Student: What surface does this nanobody cover on its target, a DUF3820 family protein from Fulvivirga?

Target sequence: MDGIDMNKARQEMAELLEYRMPFGKYKGTKLMKLPVDYLVWFKQNGFPAGKLGRYLQIVLEFKG

Starting nanobody: QVQLQESGGGLVQAGGSLRLSCAASEHPSNLFATGWFRQAPGKEREFVAAITANGADTYYADSVKGRFTISRDNAKRTQYLQMSSLKPEDTAVYYCAAELAVPYGSGFRLKKYWGQGTQVTVSS

A model of the two together, with the target as the first chain:
């Protein structure tokens, strides 16, 4: 379990690091560069569906 | 389990510099990033800076950009926070953190490990 899951986790980490905001005030900005206040806004108002929402949550965990 | 030990805190005059170190007991294969948070009295802990496990990317809170620099020496399993142009507002306990990627659902989540903290006091 751990070895196979760790490789998948590393692959998704690499994807996250290059993932860019597709809309809004920070369109084109890497998710990892988003201001904490912007991320907190999503937490309070709801994260987008799908991969973007999952990655925004991880970035908030990283910075929070 | 990774264990973290901070050092280098102290008293410094405004405008001065200070270098914090954080030694890690190991370098886990699932390490996502390491970094620093700080907590001033009566405030919530806040993000300061981080560096990815491969050292390629760094991230800073807006309040410290241009004044603080994070780096890592993987051979020593140690990360550093070089603080310059210090202000009284930078006074806080600084915590080293390690972020490990763990499987979660169809993706991953971060598990955070903390050091004990080191006091930085900036006098006016």
């Amino acid at each position: 379990m751990d070895g196979i899951d760790m490789n998948k986790a590393r692959q998704e980490m690499a994807e996250l690091l290059e993932y860019r905001m597709p809309f809004g005030k920070y369109k084109g900005t890497k998710l990892m560069k988003l201001p904490v206040d912007y991320l907190v806004w999503f937490k309070q108002n709801g994260f987008p569906a799908g991969k973007l929402g999952r990655y925004l949550q991880i970035v908030l965990e990283f910075k929070g | 389990q990774v264990q973290l030990q901070e050092s280098g805190g102290g008293l410094v005059q405004a405008g001065g510099s200070l270098r914090l170190s954080c030694a890690a007991s190991e370098h886990p294969s699932n390490l996502f990033a390491t970094g620093w948070f700080r907590q001033a009295p009566g405030k919530e802990r806040e993000f300061v800076a981080a560096i990815t496990a491969n050292g390629a990317d760094t991230y800073y809170a807006d309040s410290v950009k241009g004044r603080f620099t994070i780096s890592r020496d993987n051979a020593k399993r140690t990360q550093y926070l070089q603080m310059s142009s210090l202000k009284p507002e930078d006074t806080a306990v600084y915590y080293c953190a390690a972020e490990l990627a763990v499987p979660y659902g169809s993706g991953f989540r971060l598990k955070k490990y903390w050091g004990q903290g080191t006091q930085v006091t900036v006098s006016s």

Tutor: A largely helical, hydrophobic patch formed by target M13, L17, M32, I58 and F62, bordered by charged residues such as K33 and E61. Both chains are numbered sequentially, without an antibody numbering scheme. All structures and binding effects here are computed, and none has been tested experimentally.

Student: What does S29N/N30Y do in the nanobody's CDR1? S29 grazes target R10, and N30 rests on target M6.

Tutor: Predicted affinity falls, and the starting design remains the current lead. No reliable binding pose emerges, so the cause is unclear.

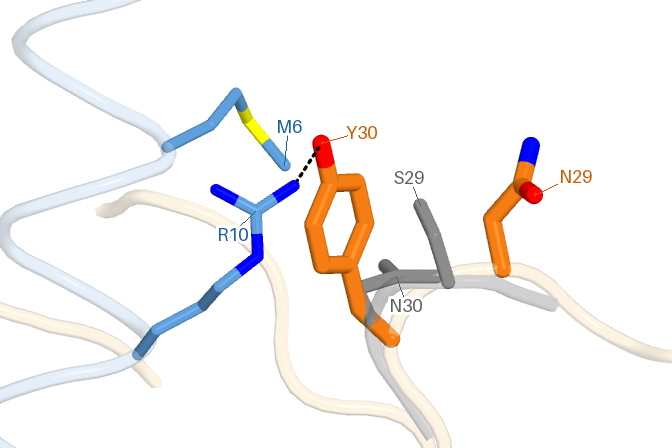
S29N/N30Y near target M6 and R10, with old side chains gray, new ones orange and target residues blue. Dashes in these pictures mark polar contacts in a single prediction; the discussion ignores those that don't recur across predictions.

Student: And L31Y/F32I/V102M? In CDR1, L31 brushes target M13, while F32 lies against target M13, L16, L17, M32 and F62. V102 in CDR3 has no stable contact.

Tutor: This variant lowers predicted affinity. Y31 makes no lasting contact, I32 keeps only target M13, and M102 reaches target M1. Nanobody L110 also loses its backbone hydrogen bond to target E61. Reduced coverage of the patch may contribute.

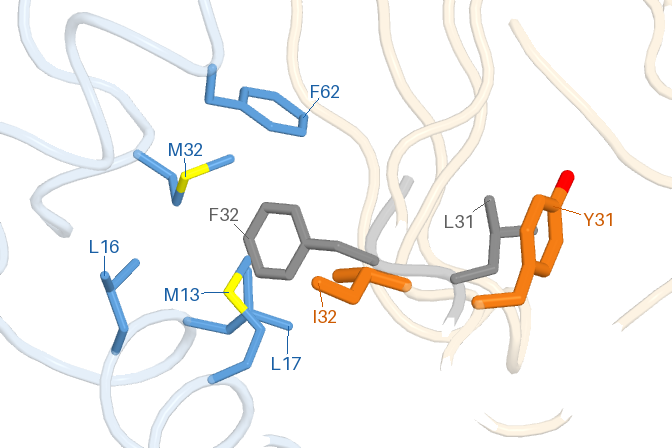
L31Y and F32I with target M13, L16, L17, M32 and F62.

Student: What about P103S/R109K in CDR3? P103 sits on target D5 and M6, and R109 skims target E61.

Tutor: Predicted affinity rises, making this the current lead. S103 has no persistent contact and K109 still only skims target E61, so the contacts don't explain the gain.

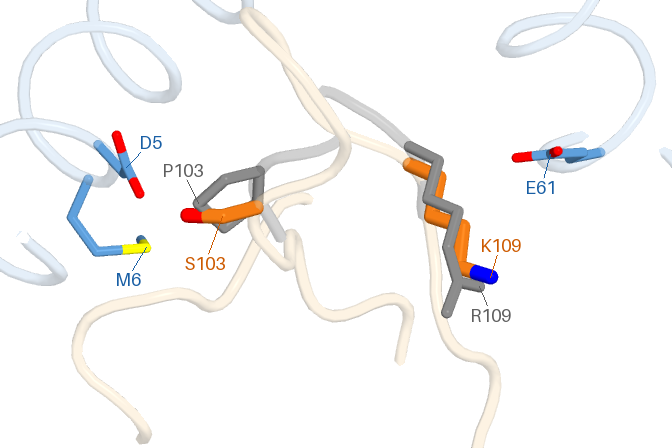
P103S/R109K beside target D5, M6 and E61.

Student: Next is F32Y/S106H/L110H. F32 covers the hydrophobic patch. In CDR3, S106 grazes target E12, while L110 contacts target I58 and F62 and hydrogen-bonds through the backbone to E61.

Tutor: Predicted affinity falls sharply, and the model cannot place the nanobody with confidence. Two more polar side chains entering a greasy patch could be costly, but no substitution is isolated.

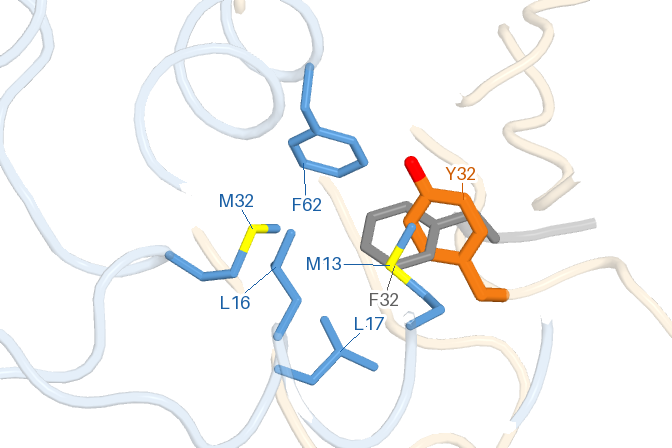
F32Y with target M13, L16, L17, M32 and F62.

Student: How does F32L/K112R fare? F32 is on the patch, and K112 in CDR3 hydrogen-bonds to the backbone of target E61 and G64.

Tutor: There is a large fall in predicted affinity, with no dependable pose. Both substitutions preserve chemical class but alter shape, and either could be responsible.

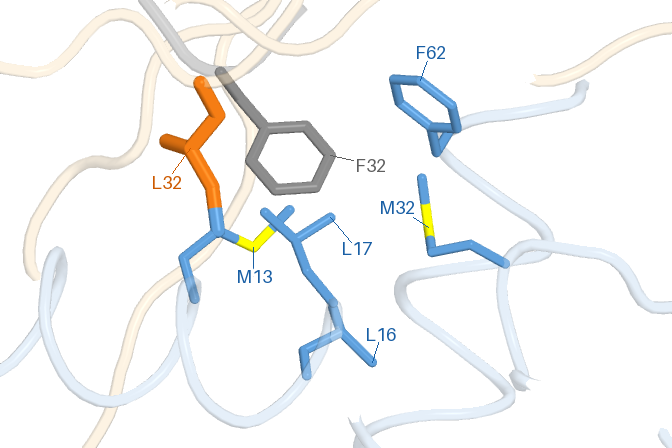
F32L among target M13, L16, L17, M32 and F62.

Student: And F32L/K109R/L110D? F32 and L110 both lean on target F62, and K109 lightly touches target E61.

Tutor: Predicted affinity drops steeply, and the pose is uncertain. Aspartate would put a negative charge beside hydrophobic target I58 and acidic E61, a plausible penalty, though F32L confounds the comparison.

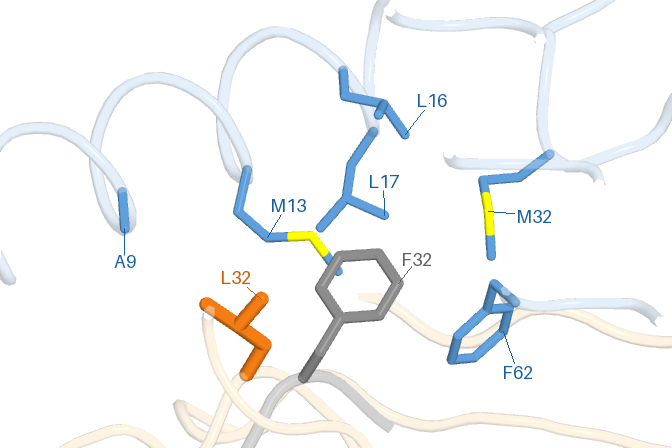
F32L near target A9, M13, L16, L17, M32 and F62.

Student: In CDR2, what about A50S/Y59L? A50 touches target F62, and Y59 spans target M32, K33 and F62.

Tutor: Predicted affinity falls a long way. S50 still meets target F62, but L59 retains only target M32, and framework F37 and F47 lose the target's C-terminal end. That suggests shifted seating, which a new contact between nanobody N30 and target M6 doesn't offset.

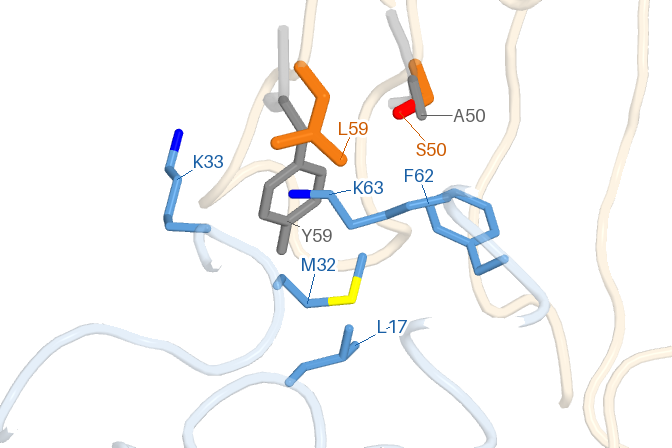
A50S/Y59L with target L17, M32, K33, F62 and K63.

Student: What of Y59F/K109L? The tyrosine lies across target M32, K33 and F62, and the lysine just reaches target E61.

Tutor: The fall in predicted affinity is large. Without a trustworthy pose, the lost hydroxyl and the lost positive charge both remain suspects.

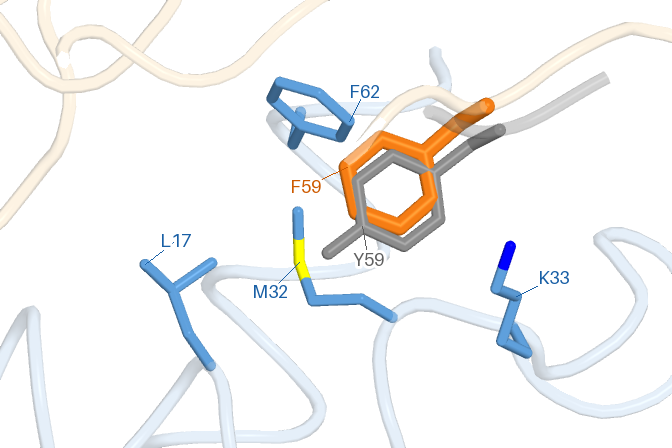
Y59F beside target L17, M32, K33 and F62.

Student: And Y59I alone, replacing that same ring on target M32, K33 and F62?

Tutor: Predicted affinity holds about steady, so the current lead stays. I59 touches only target M32, and nanobody L110 loses its hydrogen bond to target E61. The ring appears dispensable, so its removal alone is an unlikely explanation for the result with A50S/Y59L.

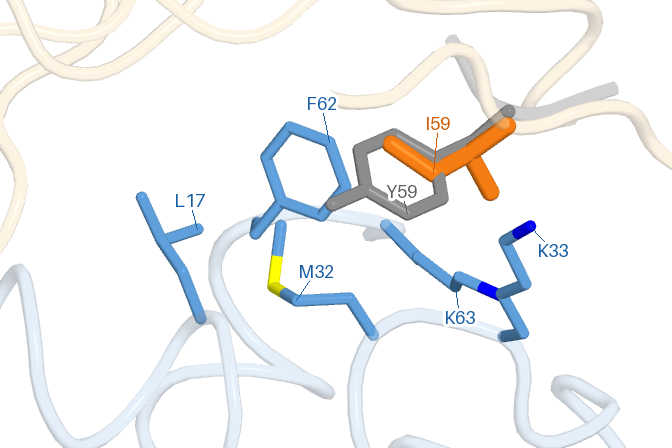
Y59I with target L17, M32, K33, F62 and K63.

Student: What happens with F32Y/Y59H/L110F? All three original residues touch target F62, with F32 and Y59 also on target M32, and L110 on target I58.

Tutor: Predicted affinity is essentially unchanged, and nothing is carried forward. Y32 keeps most of the patch, H59 adds a hydrogen bond to the target M32 backbone, and F110 contacts target M32, I58 and F62 but loses the bond to E61. Nanobody D57 gains a salt bridge to target K33. Gains and losses may cancel, and tyrosine is evidently tolerable at 32 in this company.

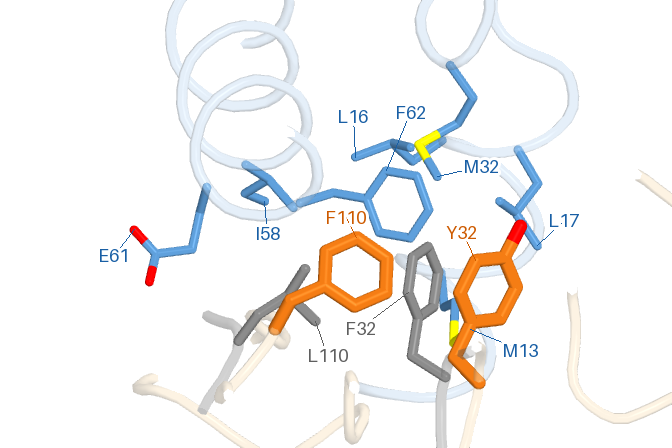
F32Y and L110F with target M13, L17, M32, I58, E61 and F62.

Student: Then F32L/S103G? F32 spreads over the patch, while S103 has no regular partner.

Tutor: Predicted affinity falls heavily. L32 holds only target M13, G103 makes no stable contact, and nanobody L110 trades its hydrogen bond to target E61 for simple packing. Leucine may fit poorly at 32, although it never appears alone.

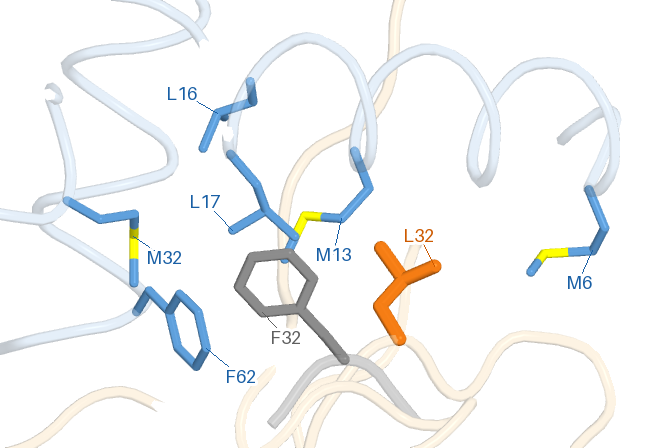
F32L near target M6, M13, L16, L17, M32 and F62.

Student: What does F108R do? This CDR3 ring nestles against target A9, E12, M13 and I58.

Tutor: It sends predicted affinity sharply down, leaving no convincing pose. Despite the nearby target E12, this mostly nonpolar site probably suits a ring better than a charge.

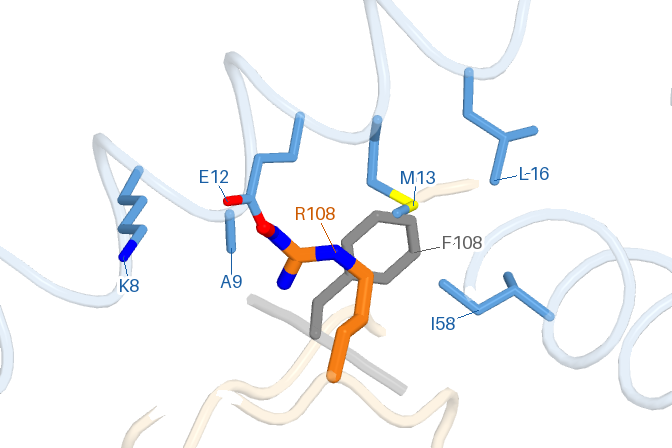
F108R with target K8, A9, E12, M13, L16 and I58.

Student: And E99W, where the CDR3 glutamate lies against target F62?

Tutor: Predicted affinity rises, and E99W joins the current lead. W99 keeps that contact and adds a hydrogen bond to the target F62 backbone. Tryptophan likely helps by offering an aromatic surface and a hydrogen-bond donor in place of a charge.

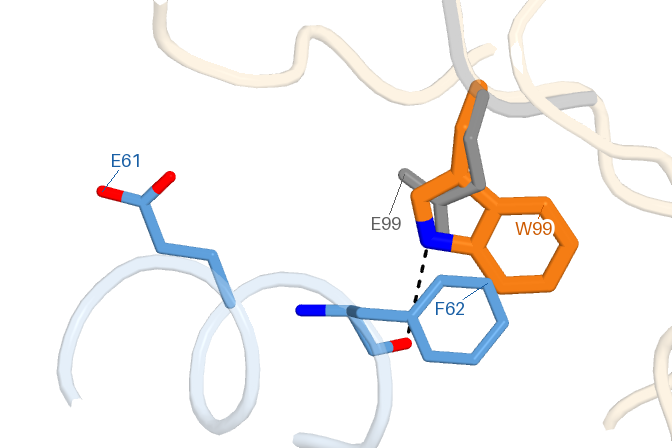
E99W beside target E61 and F62.

Student: How about D57M/T58D in CDR2? D57 grazes target K30, and T58 has a backbone hydrogen bond to target K33.

Tutor: Predicted affinity falls. M57 gains packing on target L17 and D58 preserves the hydrogen bond, so the contacts offer no clear reason.

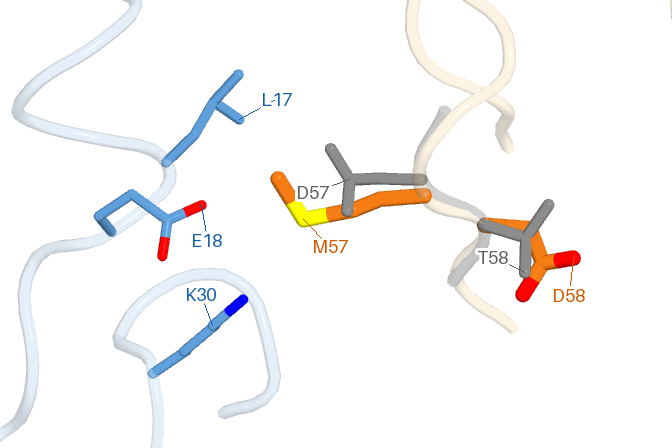
D57M/T58D near target L17, E18 and K30.

Student: What about A53W/Y59I? A53 in CDR2 has no steady partner, and Y59 covers target M32, K33 and F62.

Tutor: Predicted affinity rises, and this variant becomes the current lead. W53 reaches target R10, M13 and L17, while I59 keeps target M32 and F62. Nanobody S29 and L31 gain backbone hydrogen bonds to target R10. Since Y59I alone was neutral on an earlier lead, the added tryptophan surface is the likelier cause.

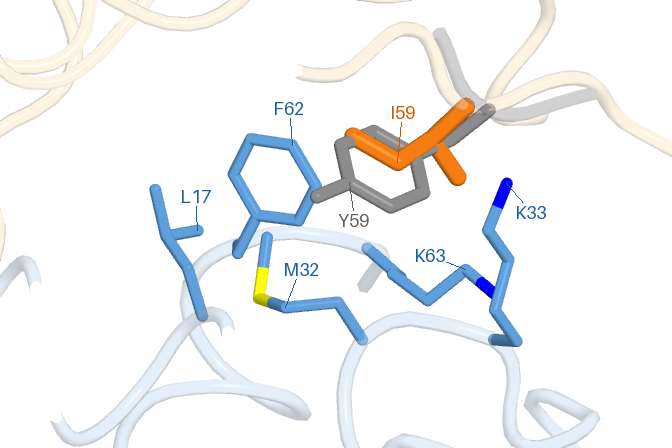
Y59I with target L17, M32, K33, F62 and K63.

Student: What does F108R do on this lead, where the ring touches target E12, M13 and I58?

Tutor: Predicted affinity again falls steeply. R108 contacts only target A9, nanobody F32 loses target L16 and M32, and W53 loses target L17. The ring apparently helps seat neighboring loops too.

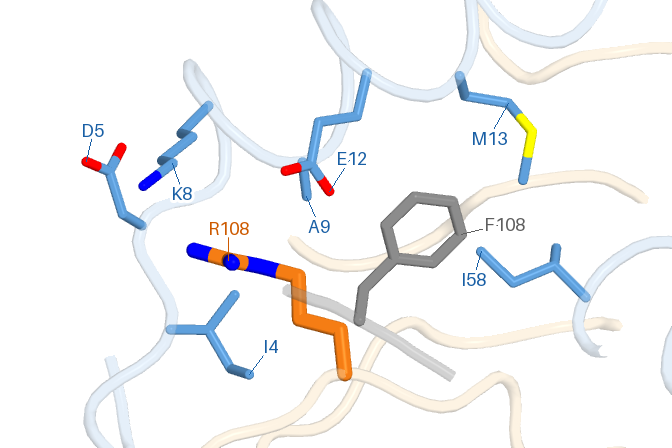
F108R among target A9, E12, M13 and I58.

Student: And F32I/Y104G/K109R? F32 still spans the patch, Y104 in CDR3 has no lasting contact, and K109 now rests on target E61.

Tutor: Predicted affinity rises, and all three enter the current lead. I32 shifts to target A9, R10 and M13, while G104 remains free. R109 packs against target Q57 and E61 and forms a salt bridge with E61. Nanobody D57 and I59 pick up target L17. The salt bridge and repacking may both help, but credit can't be divided. F32I earlier accompanied a fall, so context seems to matter.

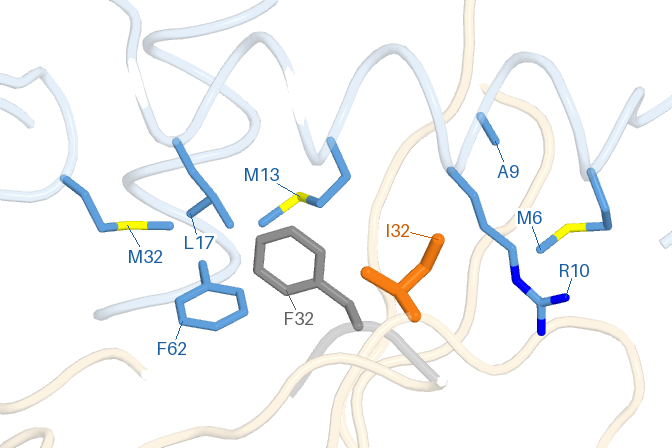
F32I with target M6, A9, R10, M13, L17, M32 and F62.

Student: What if I32F/W53A/I59Y restores those starting residues? I32 touches target A9, R10 and M13, W53 touches target R10, and I59 touches target L17.

Tutor: Predicted affinity falls substantially, so the current lead stands. F32 and Y59 regain target M32 and F62, but A53 has no stable contact, and the hydrogen bonds from nanobody S29 and L31 to target R10 disappear. Those bonds arrived with W53, suggesting that it supports the hold on target R10.

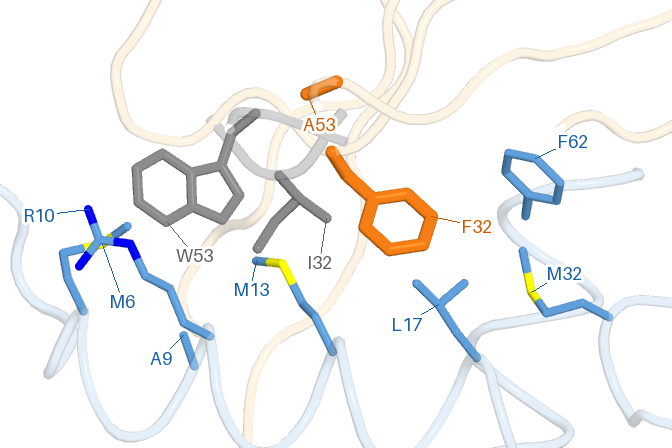
I32F and W53A near target R10, M13, L17, M32 and F62.

Student: Which design is best overall?

Tutor: The one carrying F32I/A53W/Y59I/E99W/P103S/Y104G, with position 109 back to its original arginine. Its predicted affinity is far above the start's, and its interface is modeled with confidence.

Final sequence: QVQLQESGGGLVQAGGSLRLSCAASEHPSNLIATGWFRQAPGKEREFVAAITWNGADTIYADSVKGRFTISRDNAKRTQYLQMSSLKPEDTAVYYCAAWLAVSGGSGFRLKKYWGQGTQVTVSS

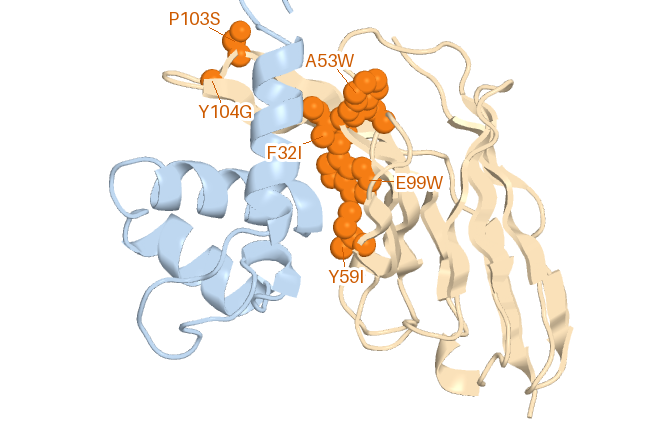
The final complex, with the target pale blue, the nanobody pale orange and side chains differing from the start as orange spheres.

Student: So what does this target want from a binder?

Tutor: The predictions favor nonpolar cover for target I58 and F62, supplied by an aromatic F108, a hydrophobic L110, and W99, which also bonds to the target backbone. At target R10, they favor a large W53 alongside backbone hydrogen bonds from nanobody 29 and 31. Target E61 is met by positive side chains, with R109 forming a salt bridge and K112 bonding to its backbone. Nanobody positions 32 and 59 accept rings or isoleucine depending on their neighbors, with isoleucine at both in the best design.

The clearest thing to avoid is arginine at nanobody 108. Leucine at 32, and histidine or aspartate at 110, also accompany large predicted losses, though only in combination with other substitutions.